Scientist: The target is the peptidoglycan hydrolase-like protein with peptidoglycan-binding domain from Tissierellia.

Target sequence: MIYNNFNQEGETSAITEIQQYLRNISYSNPEIPRIDLSGAYDAQTKKAVENFQRFSGLPVTGRVDYSTWKAIVRENSLHLKSKEMPYKLPCRSFDFGNIKIGYSGDIVYVLKIMLNNFCRKYKNYKKIEINDKYDHETEEAVKEFQKISMLPVTGIVDKETWNTMVSIYSTCKLYDYK

Starting minibinder: STDPVKAEIAEWKREIGILSKVLDRAEKSGKESKEYIGLVKLMISNLQKPVYSAEKFVELSDIMDAMN

Predicted complex (target, then binder):
């Protein structure tokens, strides 16, 4: 049964969304009770959250903190099994000089946003300021990326470094920081 | 508190805004490869997903706070 489940923006309300996630998870996990999409944070919803927290090794509070929210969203995503195909990575051969300190252009925005959004395995450097200029901070981040990726540690984004960055970015999930 | 979550949302929205302008310039130039344009589109999509999720969490948190 669906209660009026839309927020002021006309989107599915946050309560209804988490109820749907928990219901989806319950089809794969019998420890999670199957709940109605009531649109209210009711006793059945609180119980489902508690059981999810217990199963997941989280503090059993019956309250959805951000850690619990992220875990529920992740489990719902695993339940739905979204499949993304690898795709061919760009190569900028026409003007692919090495991107290095002193360079400016739109590709530097793209480079920096990738650098700031790699998953934790490939990001062991502080977030850098996003602008169109390849500066010392950018060079240091690229060196750390190259080191982790077993590339020559030059601080210069050559074709191999670029292709490696795009490949890894395409496989990393932004919300997976563990 | 939801303040750290809101700060993340703001940062992701800023990155989306930057990439949207990069995408617009790349498409209008006609000189960028399909693969580069596809990458920029993928990056925007990948940022929109955590924004949506985090905004829903903020909504839920506000509702739960209002219950008490």
């Amino acid at each position: 049964m669906i209660y009026n489940n839309f927020n002021q923006e006309g989107e599915t309300s946050a309560i209804t969304e988490i109820q749907q996630y928990l219901r989806n998870i319950s089809y794969s996990n019998p420890e999670i009770p199957r709940i109605d999409l009531s649109g209210a944070y009711d006793a059945q919803t609180k119980k489902a959250v508690e059981n999810f927290q217990r199963f997941s090794g989280l503090p059993v509070t019956g309250r959805v903190d951000y850690s619990t929210w992220k875990a529920i969203v992740r489990e719902n995503s695993l339940h739905l099994k979204s499949k993304e195909m690898p795709y061919k990575l760009p190569c900028r051969s026409f003007d692919f000089g090495n991107i290095k300190i002193g360079y400016s252009g739109d590709i530097v925005y793209v480079l920096k946003i990738m650098l700031n959004n790699f998953c934790r395995k490939y990001k062991n450097y502080k977030k850098i300021e996003i602008n169109d200029k390849y500066d010392h901070e950018t060079e240091e981040a690229v060196k750390e990326f190259q080191k982790i990726s077993m590339l020559p540690v030059t601080g210069i984004v050559d074709k191999e470094t670029w292709n490696t960055m795009v490949s890894i970015y395409s496989t990393c999930k932004l919300y997976d920081y563990k | 508190s939801t303040d750290p979550v809101k700060a993340e949302i703001a940062e992701w929205k800023r990155e989306i805004g930057i990439l949207s302008k990069v995408l617009d310039r790349a498409e209008k130039s006609g000189k960028e490869s399909k693969e580069y344009i596809g990458l920029v589109k993928l990056m925007i999509s990948n940022l929109q997903k955590p924004v949506y999720s985090a905004e829903k969490f903020v909504e839920l948190s506000d509702i739960m706070d209002a219950m008490n």

Colleague: Every structure here, and every gain, loss or tie in binding, is computed rather than measured.

Scientist: What does p.Glu15Pro do to the binder in the first trial?

Colleague: Predicted binding is about the same, so the starting design remains the current lead. In the binder's first helix, Glu15 lies against target Ile113 and Ile130 and hydrogen-bonds to Asn117. Proline keeps only Ile113, suggesting that the hydrogen bond is dispensable here.

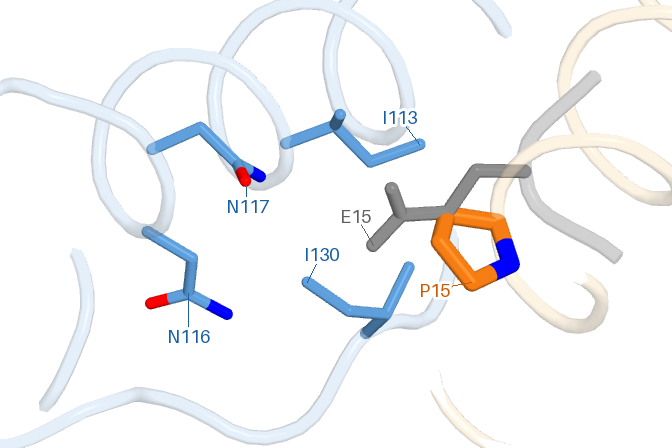
The p.Glu15Pro site near target Ile113, Asn117 and Ile130, with the old side chain gray, the new one orange and target residues blue. Only one of the repeated predictions is pictured each time, with dashes for its possible hydrogen bonds; the text goes by what most predictions agree on, which may be fewer bonds.

Scientist: And p.Leu39Phe/p.Glu59Phe, in the second helix?

Colleague: The modelled interaction hardly changes, and neither is kept. Leu39 touches target Trp162 and Val166, whereas phenylalanine meets Val110, Met114, Val166 and Tyr169. Phe59 gives up glutamate's hydrogen bonds to target Asn7 and the Ala14 backbone. A gain and a loss may cancel, or both may matter little.

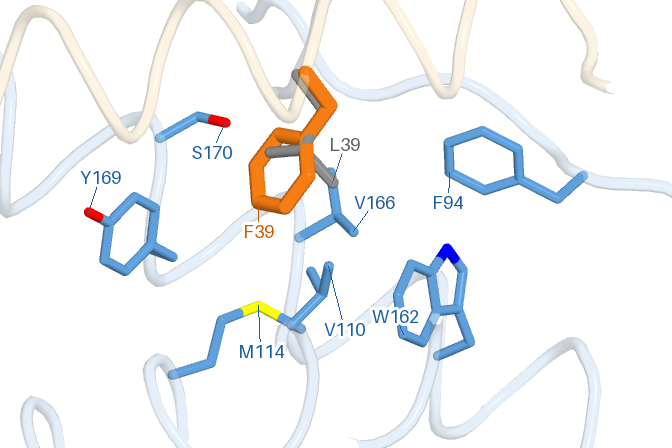
The p.Leu39Phe substitution among target residues including Val110, Met114, Trp162 and Tyr169.

Scientist: How about p.Asn46Trp/p.Lys56Trp/p.Phe57Arg/p.Glu59Leu?

Colleague: That design is predicted to bind more weakly, and its pose shifts. Trp46 gains packing around target Tyr169 and Leu174, but Trp56 cannot make lysine's salt bridge to target Glu11. Arg57 loses phenylalanine's contacts with target Asp65, Tyr66 and Trp69, and Leu59 finds no lasting partner. Those combined losses probably outweigh the added packing.

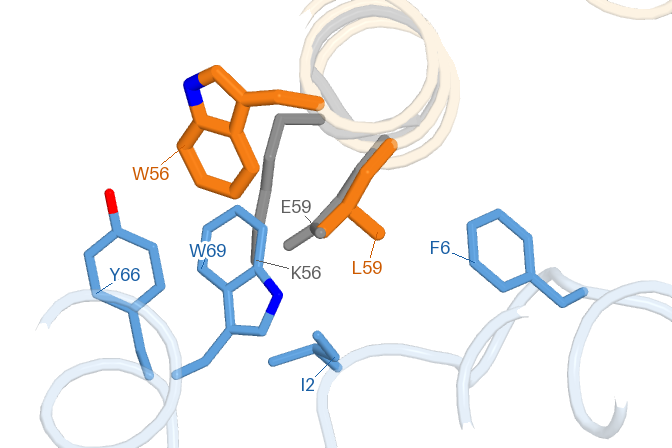
The p.Lys56Trp/p.Glu59Leu substitutions with target Ile2, Phe6, Tyr66 and Trp69, the old binder overlaid on the new pose.

Scientist: What comes of p.Met43His/p.Asn46Glu/p.Glu59Arg/p.Leu60Ile?

Colleague: Predicted binding is weaker. His43 keeps methionine's target neighbours, Val110, Ile113, Met114 and Tyr169, and hydrogen-bonds to that tyrosine, which Glu46 also touches. Arg59 loses glutamate's hydrogen bonds, while Ile60 packs much as leucine does. Putting polar histidine in a greasy patch may be costly, but no substitution is isolated.

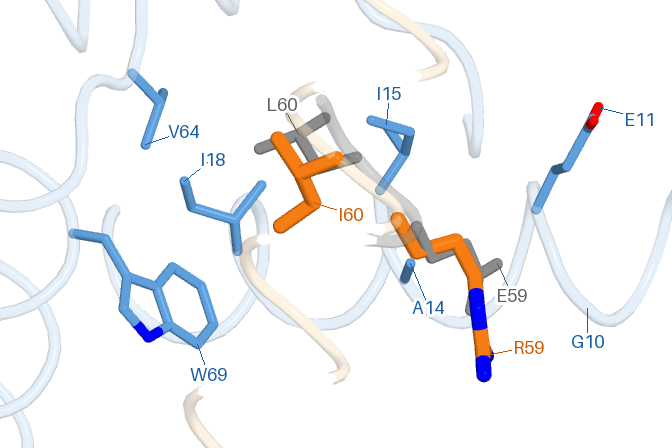
The p.Leu60Ile/p.Glu59Arg substitutions near target Glu11, Ala14, Ile15, Ile18, Val64 and Trp69.

Scientist: What about p.Gly38Ala alone?

Colleague: The modelled interaction gets stronger, and this becomes the current lead. Gly38 only grazes target Tyr87 and alanine has no stable target contact, though binder Leu42 now reaches target Leu89. Alanine favors helices more than glycine does, so it may help indirectly by steadying the second helix.

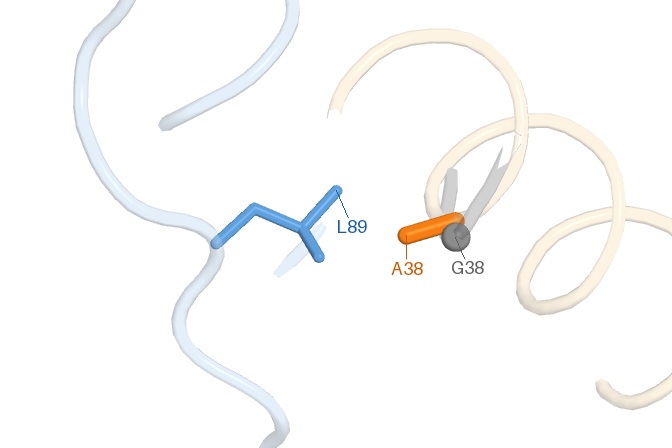
The p.Gly38Ala substitution with target Leu89.

Scientist: Next is p.Glu32Trp/p.Phe57Gln.

Colleague: Predicted binding stays roughly level, so both are left behind. In the binder's loop, tryptophan reaches target Phe94 and Ile107, where glutamate has no regular partner. Gln57 still lies against target Tyr66 and Trp69, trading the Asp65 contact for a hydrogen bond to the Val64 backbone. A ring at 57 seems optional, at least alongside Trp32.

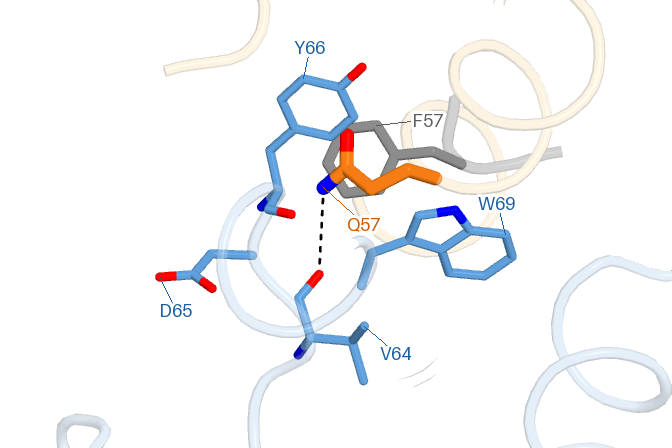
The p.Phe57Gln substitution beside target Val64, Asp65, Tyr66 and Trp69.

Scientist: And p.Glu15Gln?

Colleague: There is no real change in predicted binding, and the current lead stands. Glutamine keeps the contact with target Ile113 and the hydrogen bond to Asn117, but leaves Ile130. As with proline, removing the negative charge appears harmless.

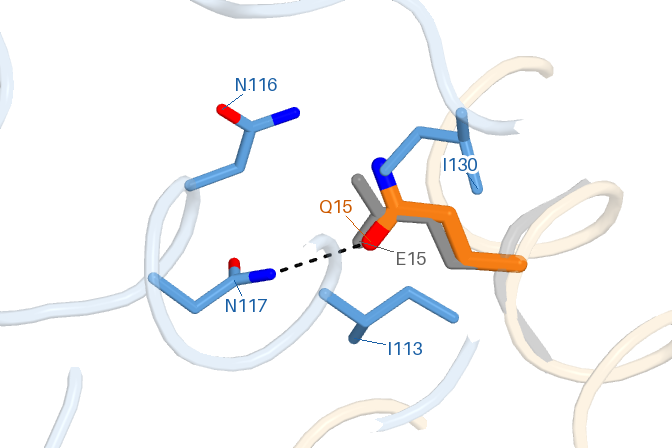
The p.Glu15Gln substitution near target Ile113, Asn116, Asn117 and Ile130.

Scientist: What happens with p.Glu15Gln/p.Val22Ile/p.Leu42Phe/p.Met64Gln?

Colleague: This design is predicted to bind more tightly and takes over as the current lead. Ile22 adds target Val110 to valine's contacts with Asp106 and Tyr109. Phe42 keeps target Leu89 and Ser170 while adding Tyr87 and Tyr169, natural partners for an aromatic ring. Gln64 exchanges methionine's contact with target Tyr41 for a hydrogen bond to the Val64 backbone. Gln15 keeps glutamate's contacts and is neutral alone, so the benefit probably comes from among the others.

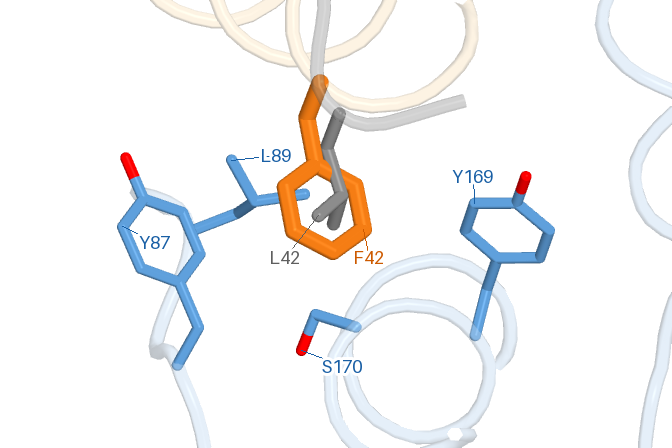
The p.Leu42Phe substitution with target Tyr87, Leu89, Tyr169 and Ser170.

Scientist: How does p.Arg25Val/p.Lys56Arg compare?

Colleague: The modelled interaction gets weaker. Valine removes the first helix's salt bridge to target Asp106 and offers nothing in its place. Arg56 keeps lysine's bridge to target Glu11 and adds a bridge to Glu17 and a hydrogen bond to the Ser13 backbone. Losing Arg25 looks the likelier cause, though the pair isn't separated.

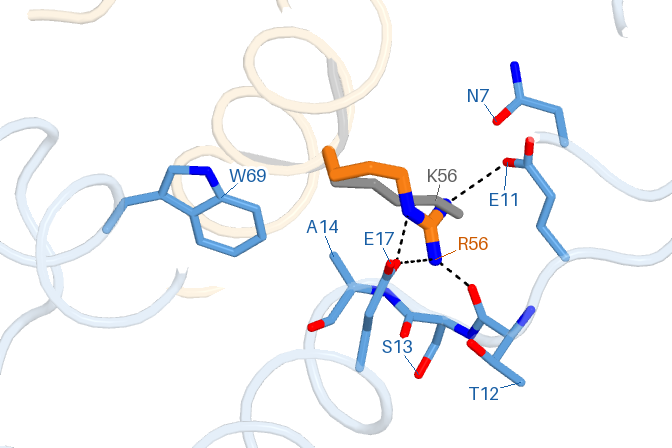
The p.Lys56Arg substitution near target Glu11, Thr12, Ser13, Glu17 and Trp69.

Scientist: And p.Ile18Met, in the first helix?

Colleague: It is predicted to bind more weakly. Methionine keeps isoleucine's contact with target Tyr109 and also reaches Ile130, so the contacts don't explain the loss. Perhaps the more flexible chain costs more to hold in place.

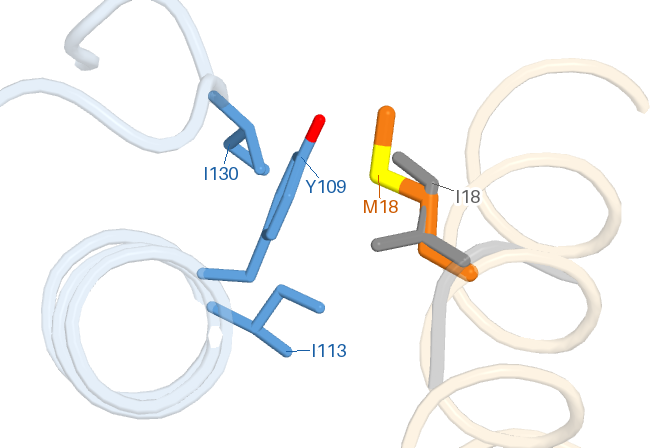
The p.Ile18Met substitution with target Tyr109, Ile113 and Ile130.

Scientist: Where does p.Leu39Phe/p.Leu47Lys/p.Glu59Met/p.Asn68Gly land?

Colleague: Predicted binding is much weaker. Phe39 again trades target Trp162 for Val110 and Tyr169, and Met59 drops the hydrogen bonds to target Asn7 and Ala14. Positions 47 and 68 only skim the target before and after. Elsewhere, binder Gln15 and Asn46 lose their hydrogen bonds to target Asn117 and Tyr169. Similar changes at 39 and 59 are neutral on the starting design, so the cause may be the charge at 47, the glycine, or Phe39 fitting poorly beside Phe42.

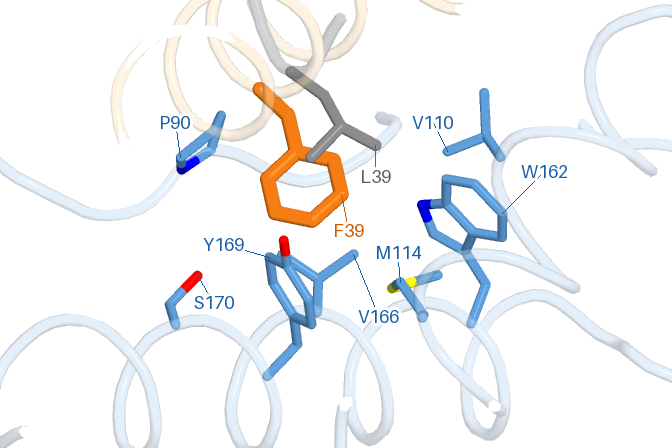
The p.Leu39Phe substitution near target Val110, Met114, Trp162, Val166 and Tyr169.

Scientist: What does p.Leu39Tyr do by itself?

Colleague: It weakens the modelled interaction. Leucine nestles against target Met114, Trp162 and Val166, while tyrosine loses Trp162 and touches Pro90 instead. This nonpolar site may accommodate a compact side chain more readily than a ring bearing a hydroxyl.

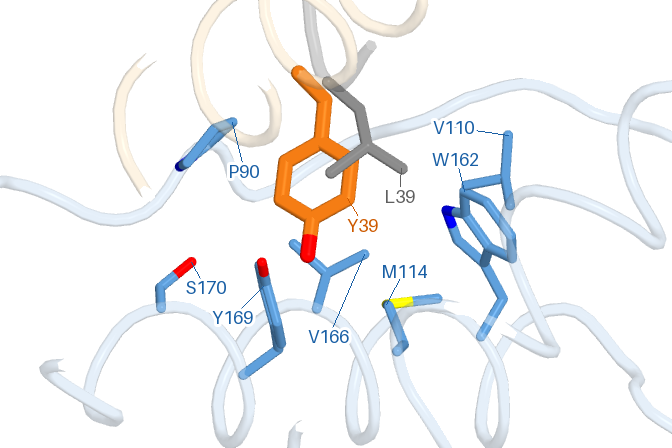
The p.Leu39Tyr substitution near target Pro90, Met114, Trp162 and Val166.

Scientist: And going back with p.Phe42Leu?

Colleague: Predicted binding is weaker, so phenylalanine stays. Leucine still touches target Leu89, Tyr169 and Ser170 but misses Tyr87, and binder Glu35 loses target Pro90. This isolates position 42 and suggests that the larger ring contributes to the earlier combined gain.

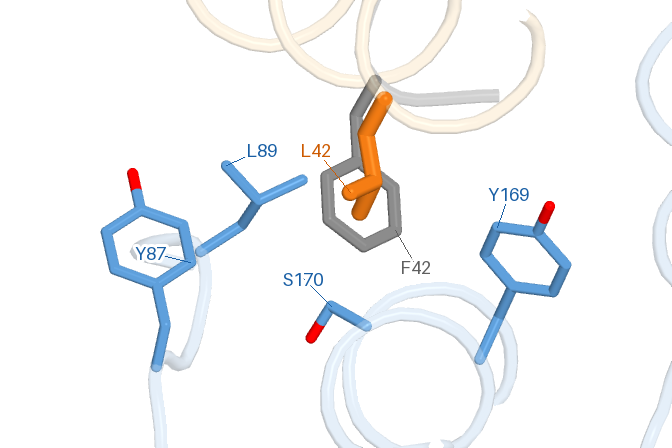
The p.Phe42Leu substitution with target Tyr87, Leu89, Tyr169 and Ser170.

Scientist: How does p.Glu8Tyr/p.Tyr36Asn/p.Asn46Phe/p.Leu60Phe fare?

Colleague: The design is predicted to bind more weakly. Tyr8 settles against target Tyr66, Phe46 spreads over the stretch from Tyr169 to Tyr177, and Phe60 adds Ala14 to leucine's contacts. However, Asn36 loses tyrosine's packing against target Val110, and Phe46 forfeits asparagine's hydrogen bond to Tyr169. Those losses or crowding at 60 could be responsible, since touching more residues need not mean fitting better.

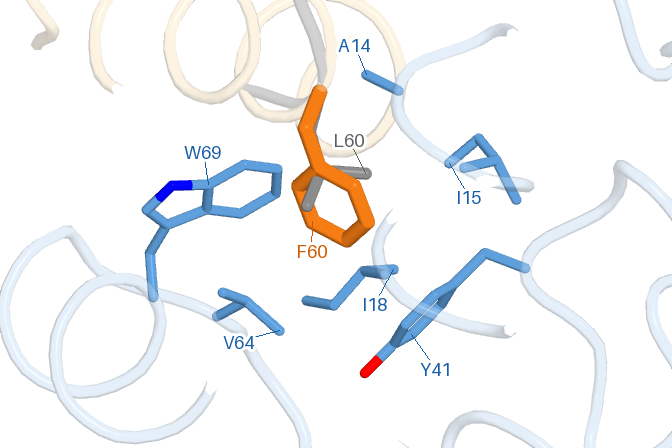
The p.Leu60Phe substitution among target Ala14, Ile15, Ile18, Tyr41, Val64 and Trp69.

Scientist: What about p.Arg14Glu/p.Pro50Lys?

Colleague: Predicted binding is stronger, making this the current lead. Arg14 only brushes target Ile130, and glutamate has no consistent contact. Lys50 keeps proline's contact with target Leu174, releases Tyr175 and hydrogen-bonds to Asn117. Binder Phe42 also exchanges target Tyr87 for Met85. The new bond, relief of proline's constraint on the helix, or the charge reversal at 14 could each contribute.

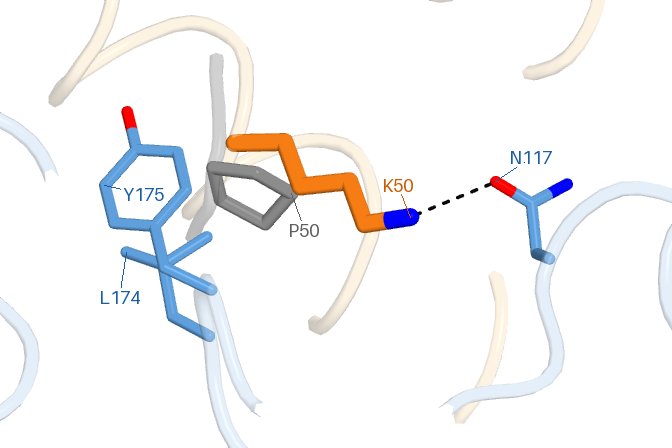
The p.Pro50Lys substitution with target Asn117, Leu174 and Tyr175.

Scientist: And p.Leu19Ile/p.Ala54Gln/p.Lys56Leu/p.Leu60Met?

Colleague: The modelled interaction gets weaker. Ile19 adds target Val110, Gln54 hydrogen-bonds to Tyr66 and Tyr175, and Met60 adds Ala14 and Ile15. But Leu56 gives up lysine's salt bridge to target Glu11 and hydrogen bond to the Thr12 backbone, and binder Tyr52 loses its bond to target Glu17. An uncharged chain beside those glutamates plausibly hurts, though the other substitutions could share the blame.

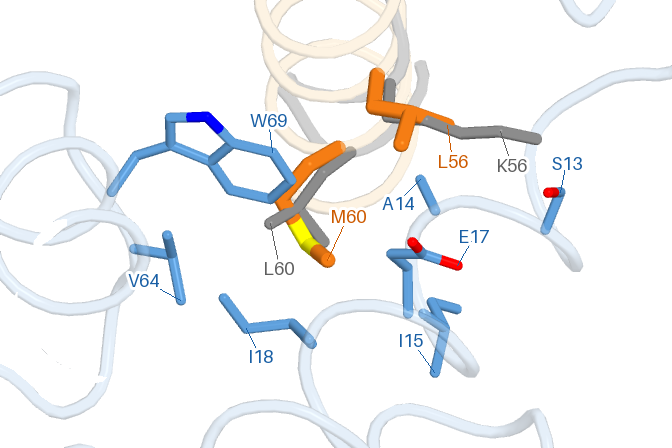
The p.Leu60Met/p.Lys56Leu substitutions near target Ala14, Ile15, Glu17, Ile18, Val64 and Trp69.

Scientist: What does p.Phe42Glu do?

Colleague: It is predicted to bind far more weakly. Phenylalanine here covers target Glu84, Met85, Tyr169 and Ser170, whereas glutamate manages only a hydrogen bond to Ser170. Binder Glu35 also loses target Leu89 and Pro90. Removing the ring and placing a negative charge near target Glu84 probably both cost something, consistent with the milder loss for leucine.

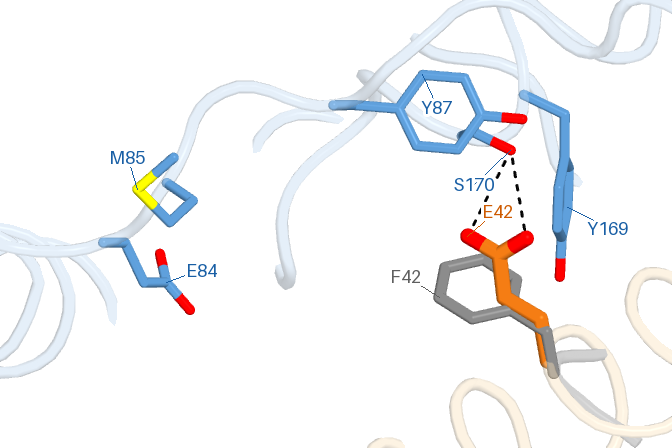
The p.Phe42Glu substitution with target Glu84, Met85, Tyr87, Tyr169 and Ser170.

Scientist: Which design comes out best overall?

Colleague: The one carrying p.Arg14Glu/p.Glu15Gln/p.Val22Ile/p.Gly38Ala/p.Leu42Phe/p.Pro50Lys/p.Met64Gln. It is predicted to bind far more tightly than the starting design, with a confidently modelled interface.

Final sequence: STDPVKAEIAEWKEQIGILSKILDRAEKSGKESKEYIALVKFMISNLQKKVYSAEKFVELSDIQDAMN

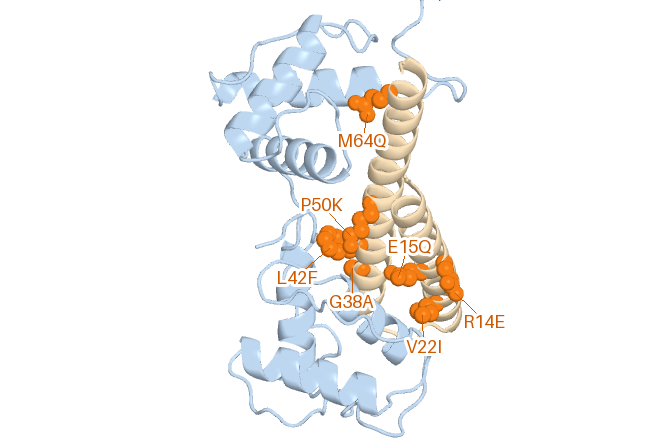
The whole final complex, with the target pale blue, the binder pale orange and side chains that differ from the start as orange spheres.

Scientist: So what does this target want from a binder?

Colleague: The predictions favor well-fitted hydrophobic side chains. The clearest cases on the binder are phenylalanine at 42 against target Tyr169 and Ser170, leucine at 39 against Met114, Trp162 and Val166, and isoleucine at 18 against Tyr109. Alanine is preferred to glycine at 38, probably for the helix's sake, while 15 is tolerant.

Other preferences rest on combined substitutions and are less certain. Binder Ile22, Tyr36 and Met43 cover target Val110, and Phe57 and Leu60 lie against Trp69. Around this packing, the predictions favor positive charges at 25 and 56, facing target Asp106 and Glu11, and hydrogen-bonding side chains at 50 and 64, facing Asn117 and the Val64 backbone. They argue against a smaller or acidic residue at 42, tyrosine at 39, methionine at 18, and trading away salt bridges or adding bulk merely to touch more of the target.